# Antibody substitutions against a bacterial YlxR family protein

Target, a bacterial YlxR family protein: MTGKHIPIRTCVGCRRRDAQERLVRIAVDQGRPVVDPMRKRPGRGAYVHADPVCATRAVRGRGLARGLRLGGAIPTDSQHLLLDQLMGEIAIESRRQ

Starting antibody Fv, each chain numbered sequentially: VH: QVQLQQSGPGLVKPSQTLSLTCAISGDSVSNTLAIWNWIRQSPSRGLEWLGRIYYNSRWRNDYALSVKSRITINPDTSKNQFSLQLNSVTPEDTAVYYCARSTIWVPGVFSIWGQGTLVTVSS VL: DIQMTQSPSSLSASVGDRVTITCRASQTVKWMLAWYQQKPGKAPKLLIYAASVLQSGVPSRFSGSGSGTDFTLTISSLQPEDFATYYCQQYFSSITFGQGTKVEIK

Every structure here was modeled, so every binding effect is a prediction rather than a measurement.

## Trial 1: light-chain phenylalanine 92 to tyrosine

We begin in CDR-L3, where Phe92 packed against target Arg95 and hydrogen-bonded to it through the backbone. With tyrosine there, engagement was predicted to be severely impaired. No reliable pose emerged, so perhaps the added hydroxyl was hard to accommodate.

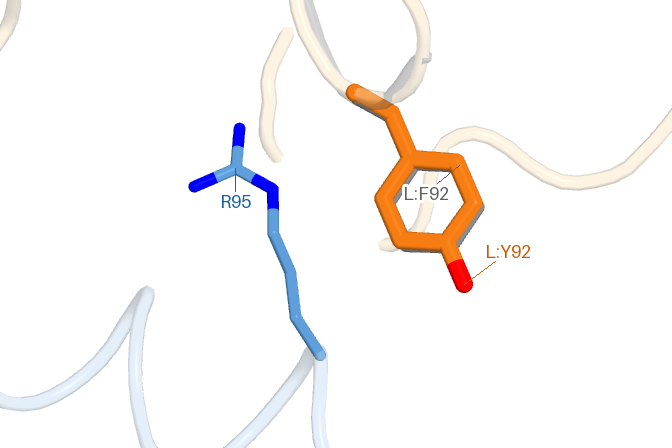
Light-chain phenylalanine 92 to tyrosine, overlaid on the earlier pose near target Arg95, with the old side chain gray, the new orange and the target blue. The close-ups each come from a single predicted structure, whose polar contacts are dashed; the discussion ignores those that don't recur across predictions.

## Trial 2: light-chain tryptophan 31 to phenylalanine and leucine 33 to valine

In CDR-L1, Trp31 lay against target Pro52, Met87, Ile90 and Ala91 and hydrogen-bonded to Ser94. Leu33 had no lasting target contact. When both substitutions were introduced, the complex was predicted to be tighter, and this became the running best.

Phe31 kept Pro52, Ile90 and Ala91 but lost the hydrogen bond and Met87, which light-chain Val53 picked up. Val33 made no steady contact. A smaller ring may suit this nonpolar patch, though we cannot credit either substitution alone.

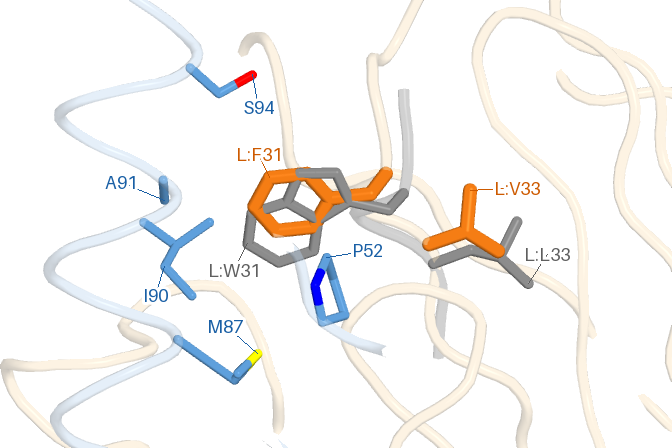
Light-chain tryptophan 31 to phenylalanine and leucine 33 to valine, with target Pro52, Met87, Ile90, Ala91 and Ser94.

## Trial 3: light-chain lysine 30 to asparagine and leucine 54 to phenylalanine

Lys30, in CDR-L1, hydrogen-bonded to the backbone of target Ser94, while Leu54, in CDR-L2, made a backbone hydrogen bond with target Arg60. With these substitutions, the predicted binding ranked far below the running best. The pose was uncertain. Asparagine may have fallen short, or phenylalanine may have crowded its loop.

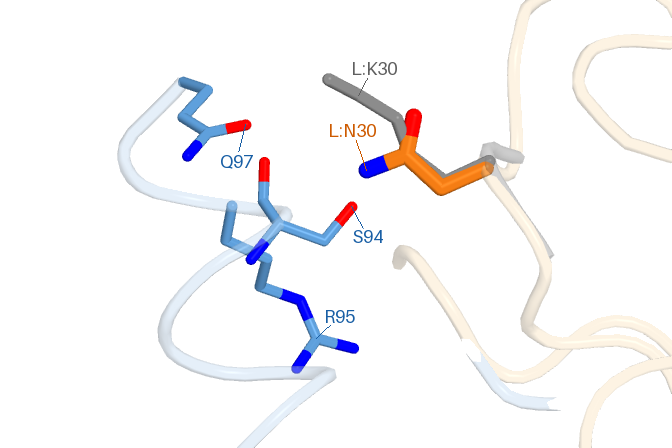
Light-chain lysine 30 to asparagine, overlaid on the earlier pose near target Ser94, Arg95 and Gln97.

## Trial 4: heavy-chain tryptophan 105 to glycine and light-chain serine 52 to asparagine

Trp105, in CDR-H3, covered target Leu81, Asp84 and Gln85, whereas Ser52, in CDR-L2, only grazed target Pro52 and Val53. One would expect this variant to bind much more weakly, as the modeling had it. It found no dependable pose. Glycine removes a broad packing surface, a plausible cause, although the serine changed too.

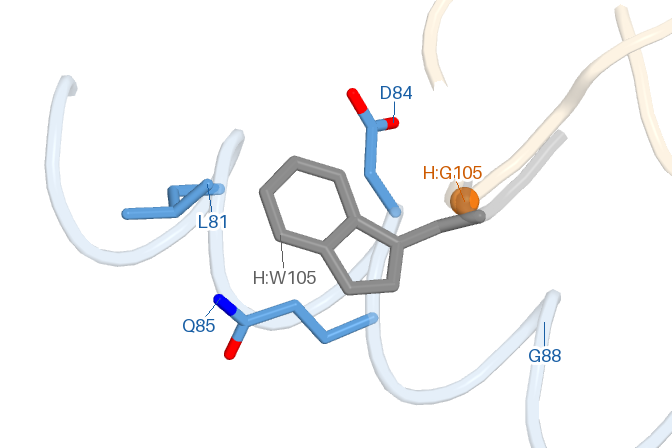
Heavy-chain tryptophan 105 to glycine, overlaid on the earlier pose near target Leu81, Asp84, Gln85 and Gly88.

## Trial 5: light-chain tyrosine 91 to tryptophan

Tyr91, in CDR-L3, met target Arg95 through a backbone hydrogen bond. Note that tryptophan left predicted affinity about where it was, so it was not adopted. The bond persisted, presumably because it did not need that particular ring.

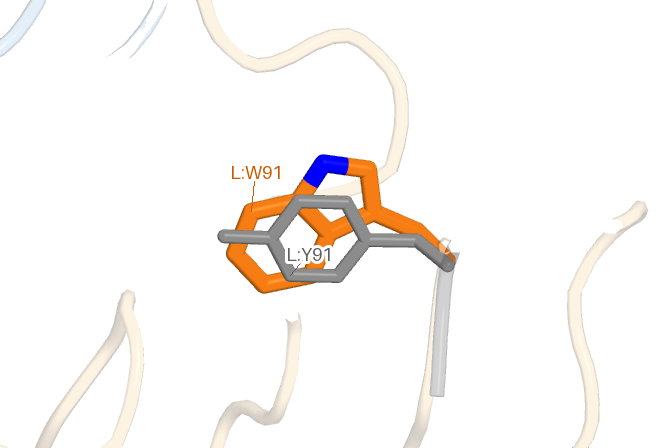
Light-chain tyrosine 91 to tryptophan, with no target residue close enough to draw.

## Trial 6: light-chain tyrosine 49 to tryptophan and serine 52 to threonine

Framework Tyr49 hydrogen-bonded to target Asp84 and rested on Met87, while Ser52 brushed target Pro52 and Val53. This variant behaved as an improved binder in the predictions and became the running best.

Trp49 gave up the hydrogen bond and packed against Leu83 and Met87, as light-chain Val53 lost its Met87 contact. Thr52 still touched only lightly. Broader nonpolar coverage may have outweighed the lost bond, but the substitutions were not separated.

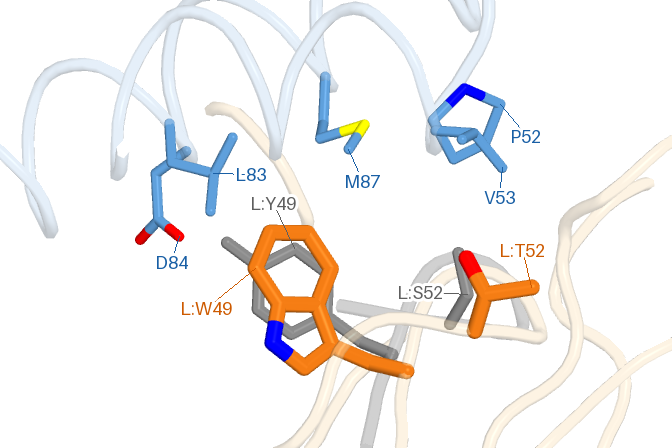
Light-chain tyrosine 49 to tryptophan and serine 52 to threonine, with target Pro52, Val53, Leu83, Asp84 and Met87.

## Trial 7: light-chain tyrosine 91 to lysine and phenylalanine 92 to aspartate

Both residues made backbone hydrogen bonds with target Arg95, and Phe92 also packed against it. Once the binder took on both charges, its predicted engagement was badly impaired. No convincing pose remained, possibly because the rings had helped hold CDR-L3 in shape.

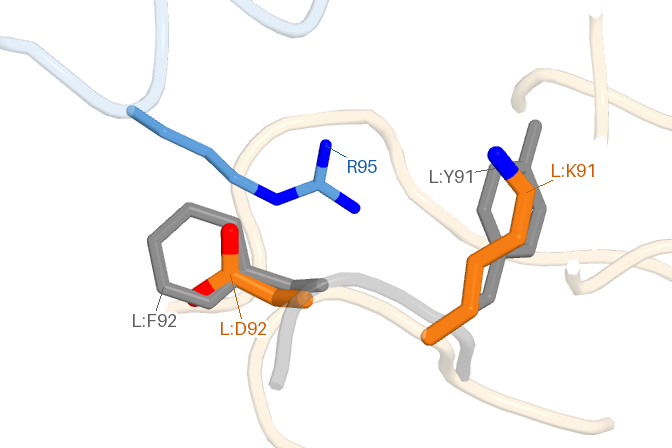
Light-chain tyrosine 91 to lysine and phenylalanine 92 to aspartate, overlaid on the earlier pose near target Arg95.

## Trial 8: light-chain phenylalanine 31 to leucine

Back in CDR-L1, Phe31 sat against target Pro52, Ile90 and Ala91. When leucine was introduced, the complex was predicted to be far weaker, and it had no trustworthy pose. Leucine is also hydrophobic, so this patch probably needs the size or flat face of a ring.

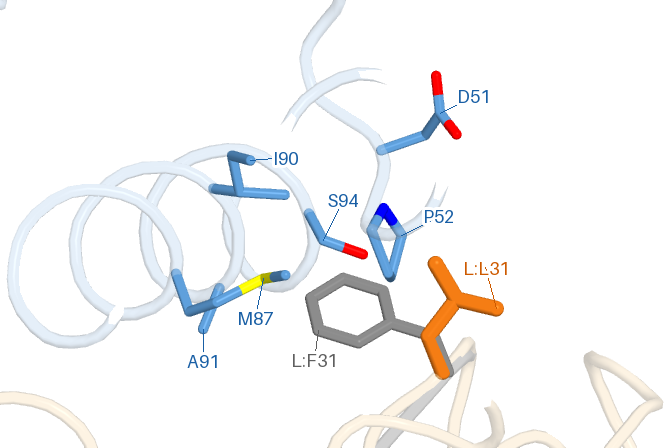
Light-chain phenylalanine 31 to leucine, overlaid on the earlier pose near target Pro52, Met87, Ile90, Ala91 and Ser94.

## Trial 9: light-chain phenylalanine 31 to isoleucine and serine 56 to glutamine

Phe31 occupied that same patch, and Ser56, in CDR-L2, touched target His80. With these substitutions, the binder ranked far below the running best in predicted binding. Its placement was unresolved. Losing the ring would fit the leucine result, although glutamine may have contributed.

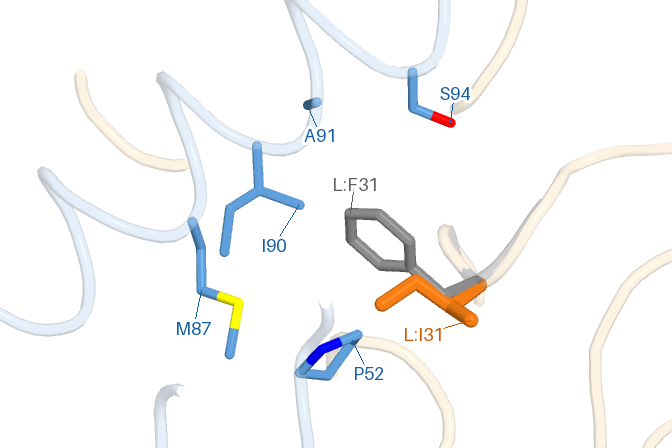
Light-chain phenylalanine 31 to isoleucine, overlaid on the earlier pose near target Pro52, Met87, Ile90, Ala91 and Ser94.

## Trial 10: light-chain serine 56 to glutamine and phenylalanine 92 to glutamate

Ser56 lay against target His80, and Phe92 against Arg95. This variant was expected to bind much more weakly than the running best.

Gln56 still touched His80, and Glu92 kept the backbone bond and formed a salt bridge with Arg95. But light-chain Tyr91 lost its bond to Arg95, and light-chain Lys30 brought a like charge near that arginine. Those costs may have outweighed the salt bridge.

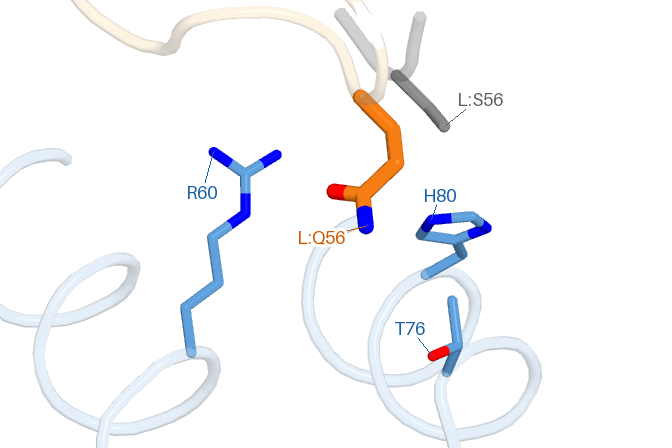
Light-chain serine 56 to glutamine, with target Arg60, Thr76 and His80.

## Trial 11: light-chain phenylalanine 31 to methionine and tryptophan 49 to tyrosine

Phe31 contacted target Pro52, Ile90 and Ala91, and Trp49 covered Leu83 and Met87. Note that this pair sharply weakened predicted affinity, leaving no credible pose. Tyr49 had been tolerated earlier, so suspicion falls mainly on the flexible, ringless methionine.

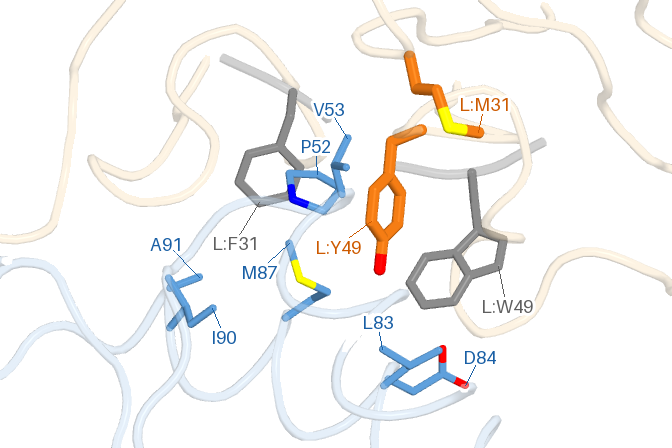
Light-chain phenylalanine 31 to methionine and tryptophan 49 to tyrosine, with target Pro52, Leu83, Asp84, Met87, Ile90 and Ala91.

## Trial 12: light-chain tyrosine 91 to tryptophan

Tyr91 still made its backbone bond with target Arg95, now in a light chain carrying Trp49 and Thr52. The tryptophan variant behaved as a better predicted binder and became the running best.

The bond remained, while heavy-chain Val106 and light-chain Phe31 both gained contact with target Met87. The larger ring may have adjusted neighboring loops. Since it was neutral in trial 5, its benefit apparently depended on the surrounding substitutions.

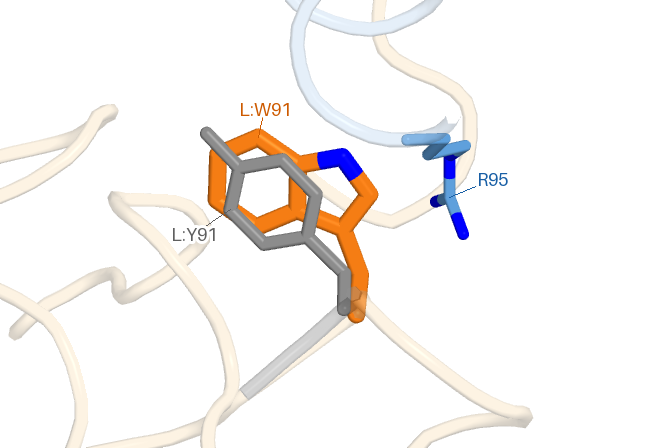
Light-chain tyrosine 91 to tryptophan, with target Arg95.

## Trial 13: heavy-chain arginine 60 to tyrosine and tryptophan 105 to phenylalanine

Heavy-chain Arg60, in CDR-H2, had no persistent target contact, while Trp105 spanned target Leu81, Asp84 and Gln85. With both replaced, engagement was predicted to be greatly impaired. No pose was well supported. Phenylalanine may be too small here, though an indirect effect from position 60 remains possible.

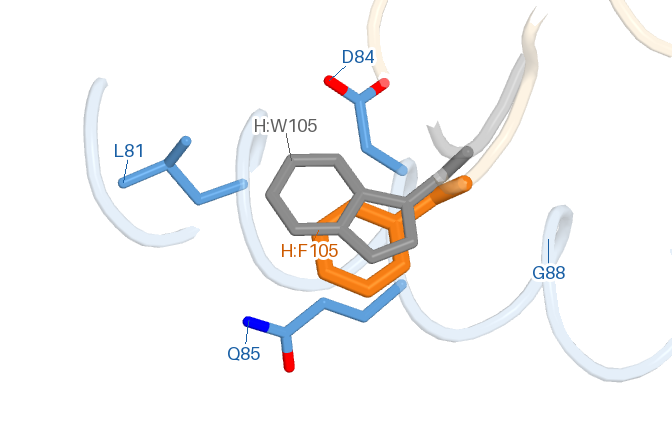
Heavy-chain tryptophan 105 to phenylalanine, with target Leu81, Asp84, Gln85 and Gly88.

## Trial 14: light-chain phenylalanine 92 to glutamate

Phe92 still packed against target Arg95 and shared a backbone bond with it. When glutamate alone was introduced, the modeled complex was far weaker.

The backbone bond survived, the salt bridge formed, and light-chain Lys30 touched target Ser94. However, light-chain Trp91 lost its bond to Arg95, light-chain Ala50 lost target Pro52, and heavy-chain Val106 lost Met87. The phenyl ring apparently supported a wider fit that charge pairing could not replace.

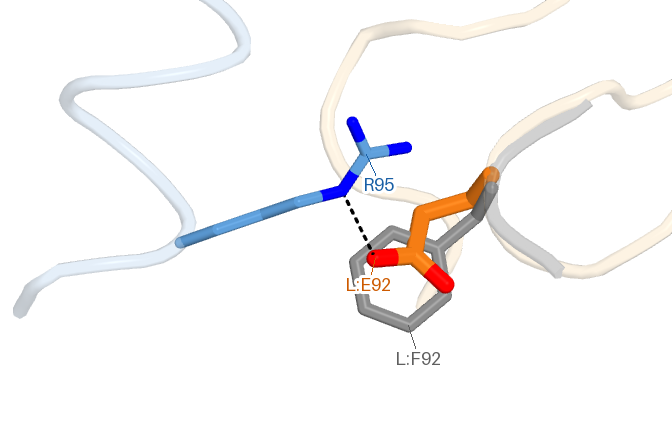
Light-chain phenylalanine 92 to glutamate, with target Arg95.

## Trial 15: heavy-chain valine 106 to glutamate and light-chain tryptophan 91 to aspartate

Val106, in CDR-H3, packed against target Met87, and Trp91 made its backbone bond with Arg95. With both turned acidic, predicted binding ranked far below the running best. The pose could not be settled. Glutamate may have been repelled by nearby target Asp84, or CDR-L3 may have needed its ring.

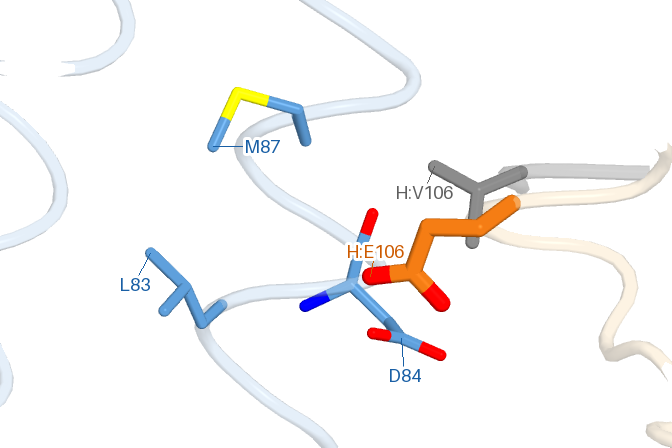
Heavy-chain valine 106 to glutamate, overlaid on the earlier pose near target Leu83, Asp84 and Met87.

## What this target wants from a binder

The overall best came from trial 12 and carried light-chain Phe31, Val33, Trp49, Thr52 and Trp91. Its predicted binding was far better than the starting design's, with a confidently modeled interface.

Its sequence: VH: QVQLQQSGPGLVKPSQTLSLTCAISGDSVSNTLAIWNWIRQSPSRGLEWLGRIYYNSRWRNDYALSVKSRITINPDTSKNQFSLQLNSVTPEDTAVYYCARSTIWVPGVFSIWGQGTLVTVSS VL: DIQMTQSPSSLSASVGDRVTITCRASQTVKFMVAWYQQKPGKAPKLLIWAATVLQSGVPSRFSGSGSGTDFTLTISSLQPEDFATYYCQQWFSSITFGQGTKVEIK

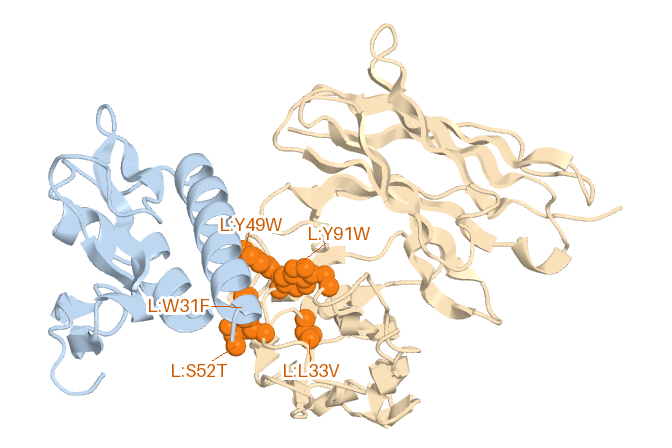
The whole final complex, with the target pale blue, the binder pale orange and the changed side chains as orange spheres.

So what did the predictions favor? Chiefly, nonpolar packing along the target helix running from His80 to Arg95. Target Met87 was the hub, met by light-chain Phe31, Trp49 and Ala50 and heavy-chain Val106. Light-chain position 31 favored phenylalanine against Pro52, Ile90 and Ala91, and Trp49 extended coverage to Leu83. Heavy-chain position 105 did best with tryptophan across Leu81, Asp84 and Gln85.

At target Arg95, the predictions favored backbone bonds from aromatic light-chain Trp91 and Phe92, plus packing from Phe92 and light-chain Met32. Hydrogen bonds completed the interface, from heavy-chain Thr103 to target Asp84, light-chain Ser56 to His80, and the light-chain Leu54 backbone to target Arg60.

They argued against ringless side chains at light-chain 31 and against tyrosine or an acid at light-chain 92, even with a salt bridge on offer. More tentatively, since these came in pairs, they disfavored shrinking heavy-chain Trp105 or placing charge at heavy-chain 106 or light-chain 91.